Mutating a nanobody against a DUF1878 domain-containing protein from Priestia

Target sequence: MDEQLLKRLDLIEYRQELLFRNDNFSRFIFQNNITRQQEEEIKELLESLAERLENNVLISKNSYETKFYEICPQSKYLYHDAENIIKSLCEDGQYIEVFIALYGGDSLKHKDYIDKLIKNNAVI

Starting nanobody (VHH) sequence: EVQLQASGGGLVQAGGSLRLSCAASRSIARLLSVGWYRQAPGKQRELVASILINGITNYPDSVKGRFAISRDNAENTVYLQMNSLKPEDTAVYYCNTRRNKNLEFWGQGTQVTVSS

The site on this Priestia protein spanned helices and adjoining loops, mixing acidic residues such as E54 and D115 with nonpolar ones such as I96, I118 and A122. In the starting binder, CDR1 reached target E54, I96, N121 and A122, CDR2 lay against D115 and I118, and CDR3 met G93 and the target's C-terminal tail. Numbering runs sequentially along each chain rather than following an antibody scheme. All structures and binding changes described here were computed, not measured.

Step 1. The mutations L52V and R98L, made together in the starting design, were predicted to be tolerated. V52 still rested against target I118, while L98 kept the arginine's contact with target A122 but not with I124. The binder shifted, gaining a hydrogen bond from its S27 to the backbone of target E54 and losing packing at its I53 and N100. With no net benefit, the starting design remained the template, the best design so far.

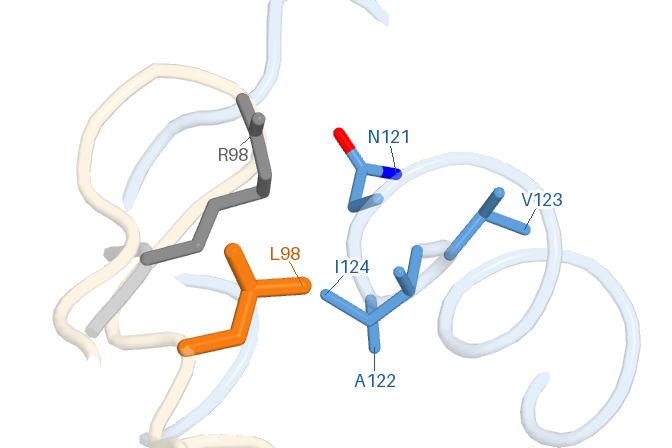
R98L beside target N121, A122, V123 and I124, with the old side chain in gray, the new one in orange and target residues in blue. Dashes in these pictures mark polar contacts in a single prediction; a bond that most other predictions lack is treated as absent in the text.

Step 2. S27K with N54W was predicted to impair binding severely. In the template, S27 lay against target E54, and binder N54 hydrogen-bonded to target D115 while touching I118. The variant could not be placed reliably. Tryptophan may have been too bulky for the asparagine's place, but the effects of the two mutations could not be separated.

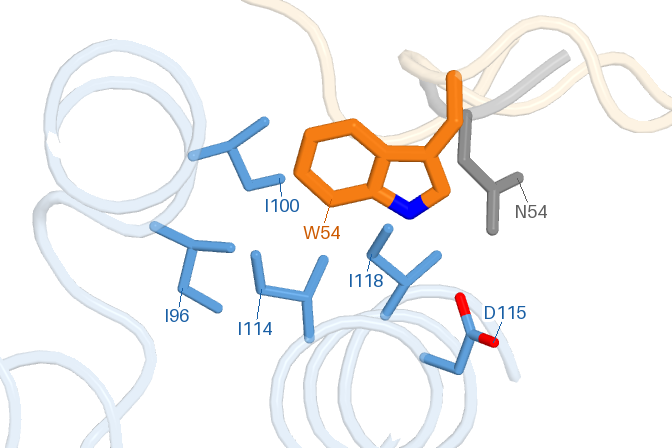
N54W, with the variant laid onto the template's pose, near target I96, I100, I114, D115 and I118.

Step 3. The pair I53L and R98A was predicted to diminish binding. Binder I53 had touched target I118, and R98 had stretched along target A122 and I124. Alanine would lack that reach, although the variant's position was too uncertain to show what was lost. Neither mutation was kept.

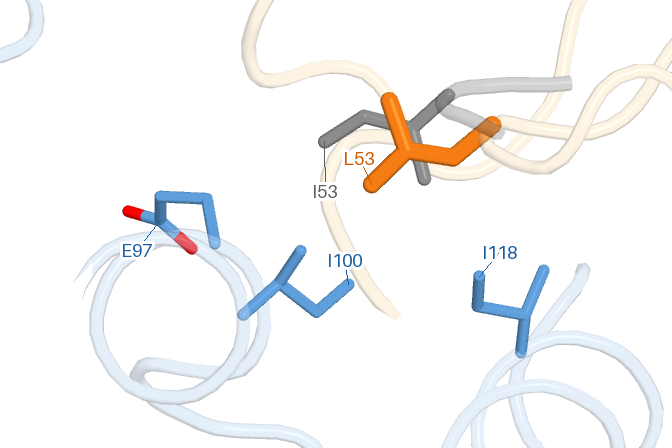
I53L near target E97, I100 and I118.

Step 4. R98L alone was predicted to be damaging. No dependable binding geometry emerged, suggesting that the long arginine helped seat the binder on the target's tail. The same mutation had been tolerated alongside L52V in step 1, so its cost appeared to depend on context.

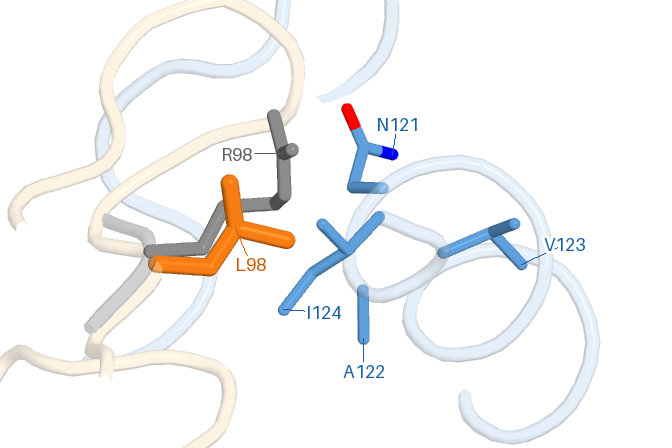
R98L beside target residues N121 to I124.

Step 5. L32F was predicted to be tolerated. Phenylalanine kept the leucine's contacts with target I96, N121 and A122 and also reached I118. Elsewhere, gains such as a salt bridge from binder R99 to target E47 came with lost packing at binder R98, N100 and K101. The patch apparently accepted a larger hydrophobic group without rewarding it, and leucine stayed.

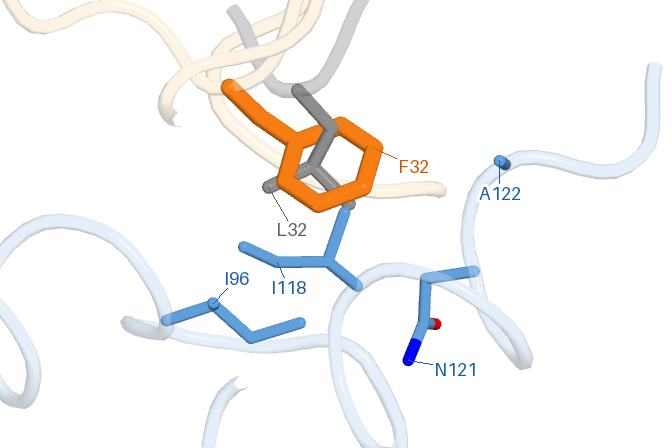
L32F among target I96, I118, N121 and A122.

Step 6. Together, L52T and K101R were predicted to boost binding greatly. T52 touched target I118, as leucine had. K101 had met only target N121, whereas R101 hydrogen-bonded to N121 and to the backbone of target E91 and D92, and paired its own backbone with G93. Binder N100 also moved from target G93 to Q94 and bonded to the backbone of Y95 and I96. Arginine can donate hydrogen bonds in several directions, which suits exposed backbone carbonyls and offers a plausible explanation, though neither mutation was tested alone. Both entered the template.

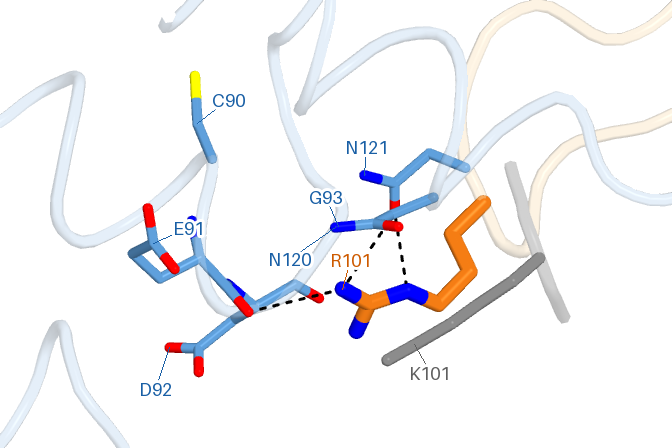
K101R with target C90, E91, D92, G93, N120 and N121.

Step 7. N100E was predicted to be highly damaging. The asparagine had lain against target Q94 and hydrogen-bonded to E97 and the backbone of Y95 and I96; glutamate only grazed G93 and N121. Binder R101 lost its bond to target D92, R99 its packing on E97, and R26 its salt bridge with E51. A carboxylate lacks the amide's ability to donate hydrogen bonds and was probably also repelled by target E97.

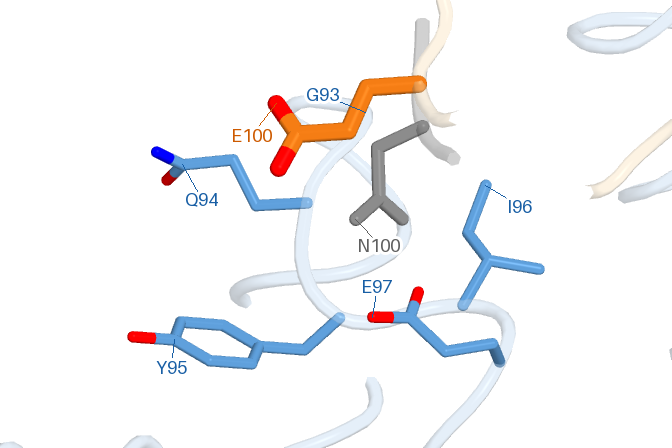
N100E beside target G93, Q94, Y95, I96 and E97.

Step 8. Combining S27R with I53S was predicted to diminish binding sharply. Binder S27 had touched target E54 and hydrogen-bonded to N56, while I53 had covered part of target I118. The variant had no trustworthy placement, so crowding at position 27 and lost hydrophobic contact at position 53 remained conjectures.

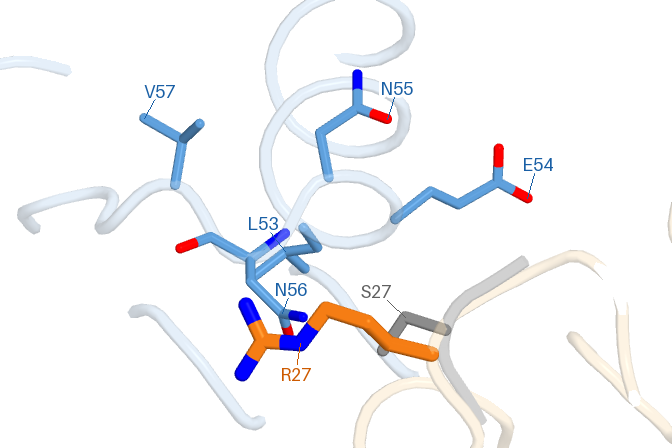
S27R, with the variant superimposed on the template's pose, near target L53, E54, N55, N56 and V57.

Step 9. L31Y was predicted to improve binding. Leucine had made no consistent contact with the target, but tyrosine leaned on target E54 and hydrogen-bonded to it. Binder R99 also gained a salt bridge with target E47. The longer, hydroxyl-tipped side chain probably supplied both the reach and the donor group that leucine lacked. Y31 was carried forward.

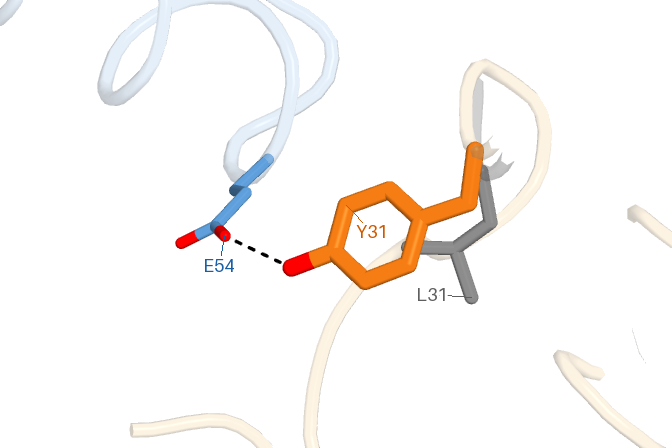
L31Y next to target E54.

Step 10. L32F with R101M was predicted to impair binding greatly. The modelled complex was unreliable, leaving the new contacts unknown. Because L32F had been tolerated in an earlier template, suspicion fell mainly on R101M: methionine is long, but cannot reproduce arginine's hydrogen bonds to the backbone of target E91 and D92.

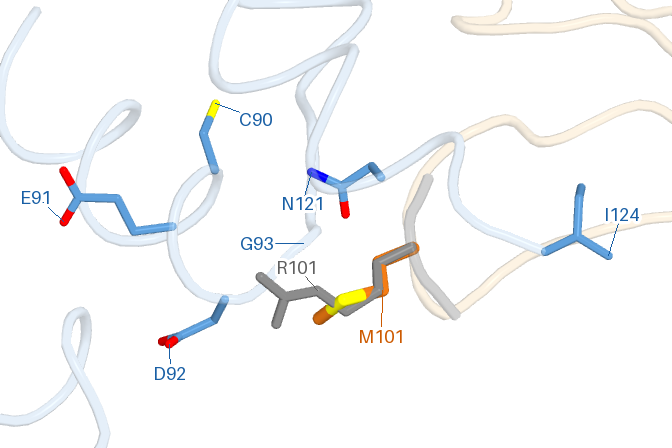
R101M with target C90, E91, D92, G93, N121 and I124.

Step 11. The single mutation N54L was predicted to diminish binding. Leucine preserved the contact with target I118 but gave up the hydrogen bond to D115, and new packing between binder I53 and target I100 did not make up the difference. This position seemed to prefer a small polar group able to serve both an acidic and a nonpolar neighbour.

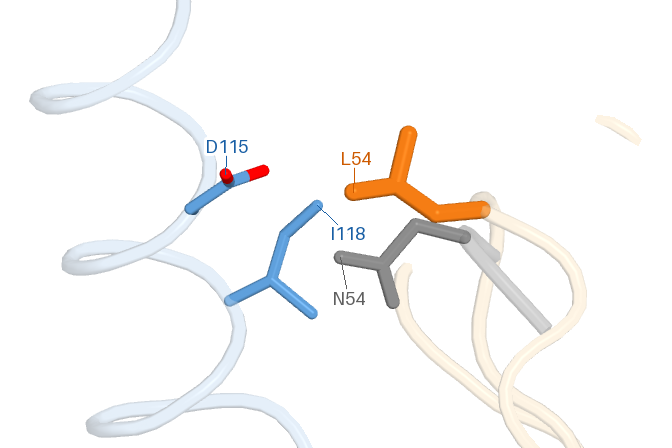
N54L beside target D115 and I118.

Step 12. L32N and N100Y together were predicted to be severely damaging. No credible arrangement of the complex was found. The first mutation put a polar amide where leucine had met target I96, N121 and A122, and the second put a large ring where asparagine had fitted against target Q94. Either or both could have been responsible.

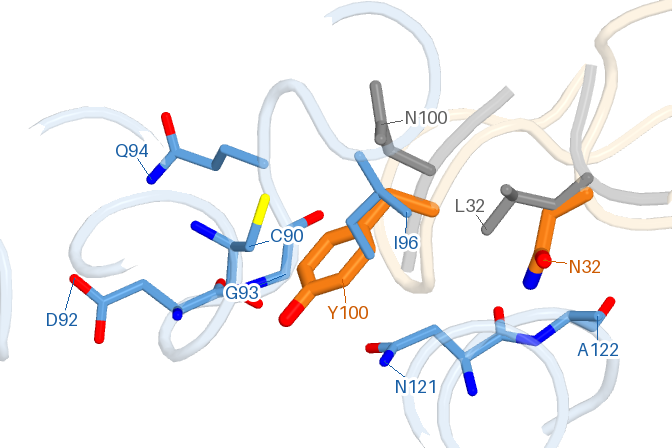
N100Y and L32N, with the variant laid onto the template's pose, near target C90, D92, G93, Q94, I96, N121 and A122.

Step 13. S33F was predicted to impair binding strongly. Phenylalanine still touched target A122 but could not make the serine's hydrogen bond to its backbone. The binder moved: its S27 lost the bond to target N56, and the CDR1 contacts around target E54 were rearranged, including a new salt bridge from binder R30. The ring probably needed more room than this close approach allowed.

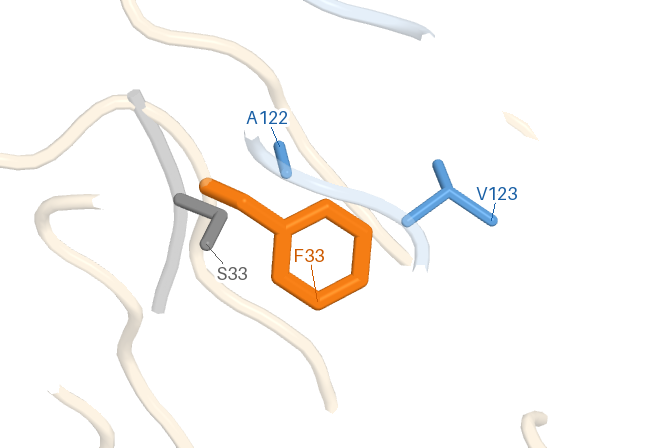
S33F beside target A122 and V123.

Step 14. L32V paired with S50G was predicted to diminish binding greatly. The shorter valine retained target I96 but no longer reached N121 or A122. Binder S50 had lacked a regular partner, and glycine only brushed target I124. New contacts from binder T52 and R98 to the target's tail did not compensate. Reduced packing at position 32 was a likely cause, though glycine may also have loosened CDR2.

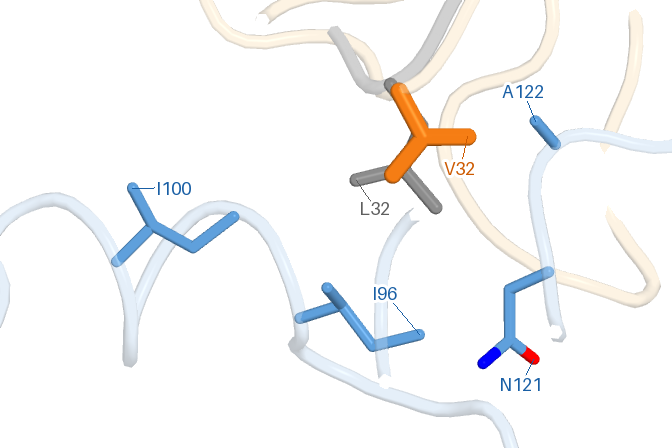
L32V among target I96, I100, N121 and A122.

Step 15. S27D with L32I was predicted to be damaging. Isoleucine kept the same target partners as leucine. Aspartate, however, merely touched target N56, losing the serine's hydrogen bond to it and the backbone pairing with E54. The salt bridge from binder R99 to target E47 also disappeared. A negative charge beside target E54 may have been the problem, although a cost from isoleucine's different shape could not be excluded.

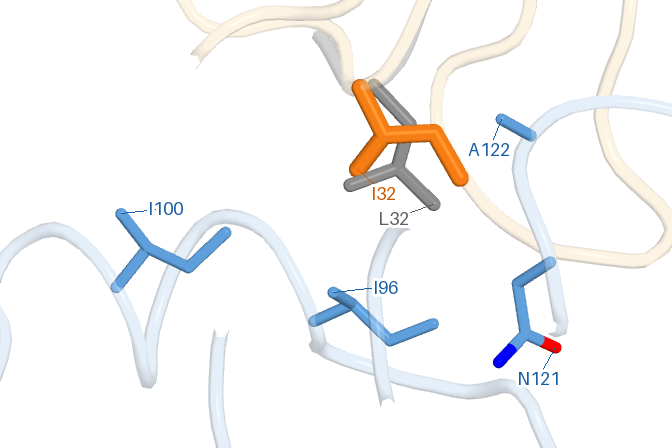
L32I among target I96, I100, N121 and A122.

Step 16. R26K and R30S together were predicted to be advantageous. K26 kept the packing and salt bridge with target E54 but lost the arginine's bridge to E51, while S30 touched target L53 as R30 had. These contacts did not explain the gain. Both mutations joined the template.

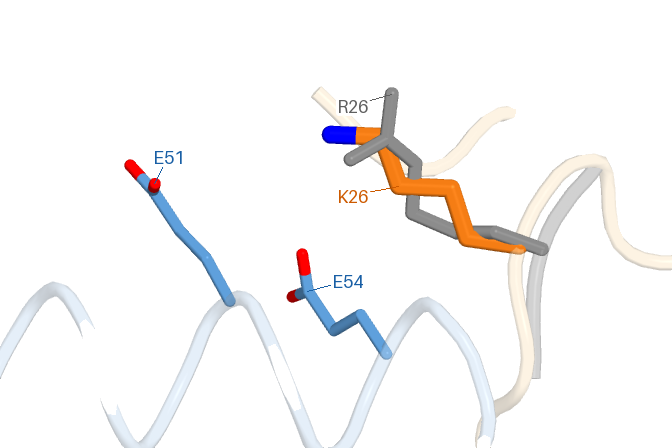
R26K beside target E51 and E54.

The best design carried R26K, R30S, L31Y, L52T and K101R. It was predicted to bind far better than the starting nanobody, and its interface was modelled with confidence.

Final sequence: EVQLQASGGGLVQAGGSLRLSCAASKSIASYLSVGWYRQAPGKQRELVASITINGITNYPDSVKGRFAISRDNAENTVYLQMNSLKPEDTAVYYCNTRRNRNLEFWGQGTQVTVSS

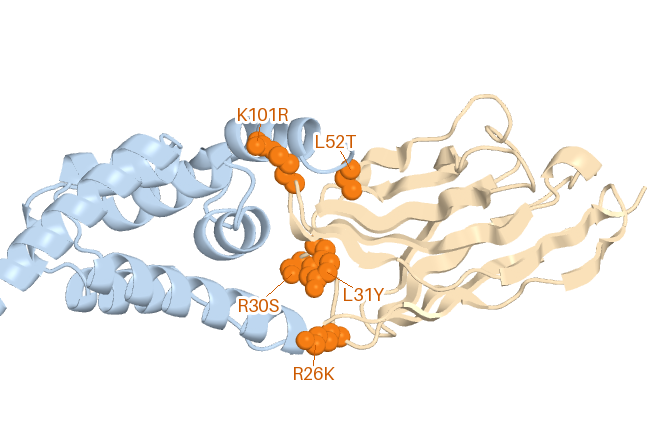
The whole final complex, with the target in pale blue, the binder in pale orange and the side chains that differ from the start as orange spheres.

For this target, the predictions favored a CDR3 that hydrogen-bonds to the backbone between target E91 and I96, using asparagine at binder position 100 and arginine at 101. On either side, binder R98 lay against target A122, and R99 paired with the acidic E47 and E97.

In CDR1, they favored surrounding target E54 with a positive charge at position 26, a small serine at 27 and a hydrogen-bonding tyrosine at 31. Position 32 suited leucine or phenylalanine, hydrophobic groups long enough to span target I96, N121 and A122, while position 33 suited a serine bonded to the backbone of A122. In CDR2, T52 and I53 covered target I118, and N54 supplied a polar partner for D115.

The predictions argued against an acid at binder position 100, a bulky ring at 33, a nonpolar replacement at 54, and leucine at 98 on its own. Charged residues at 27, smaller or polar ones at 32, and methionine at 101 also fared poorly, although that evidence came only from paired mutations.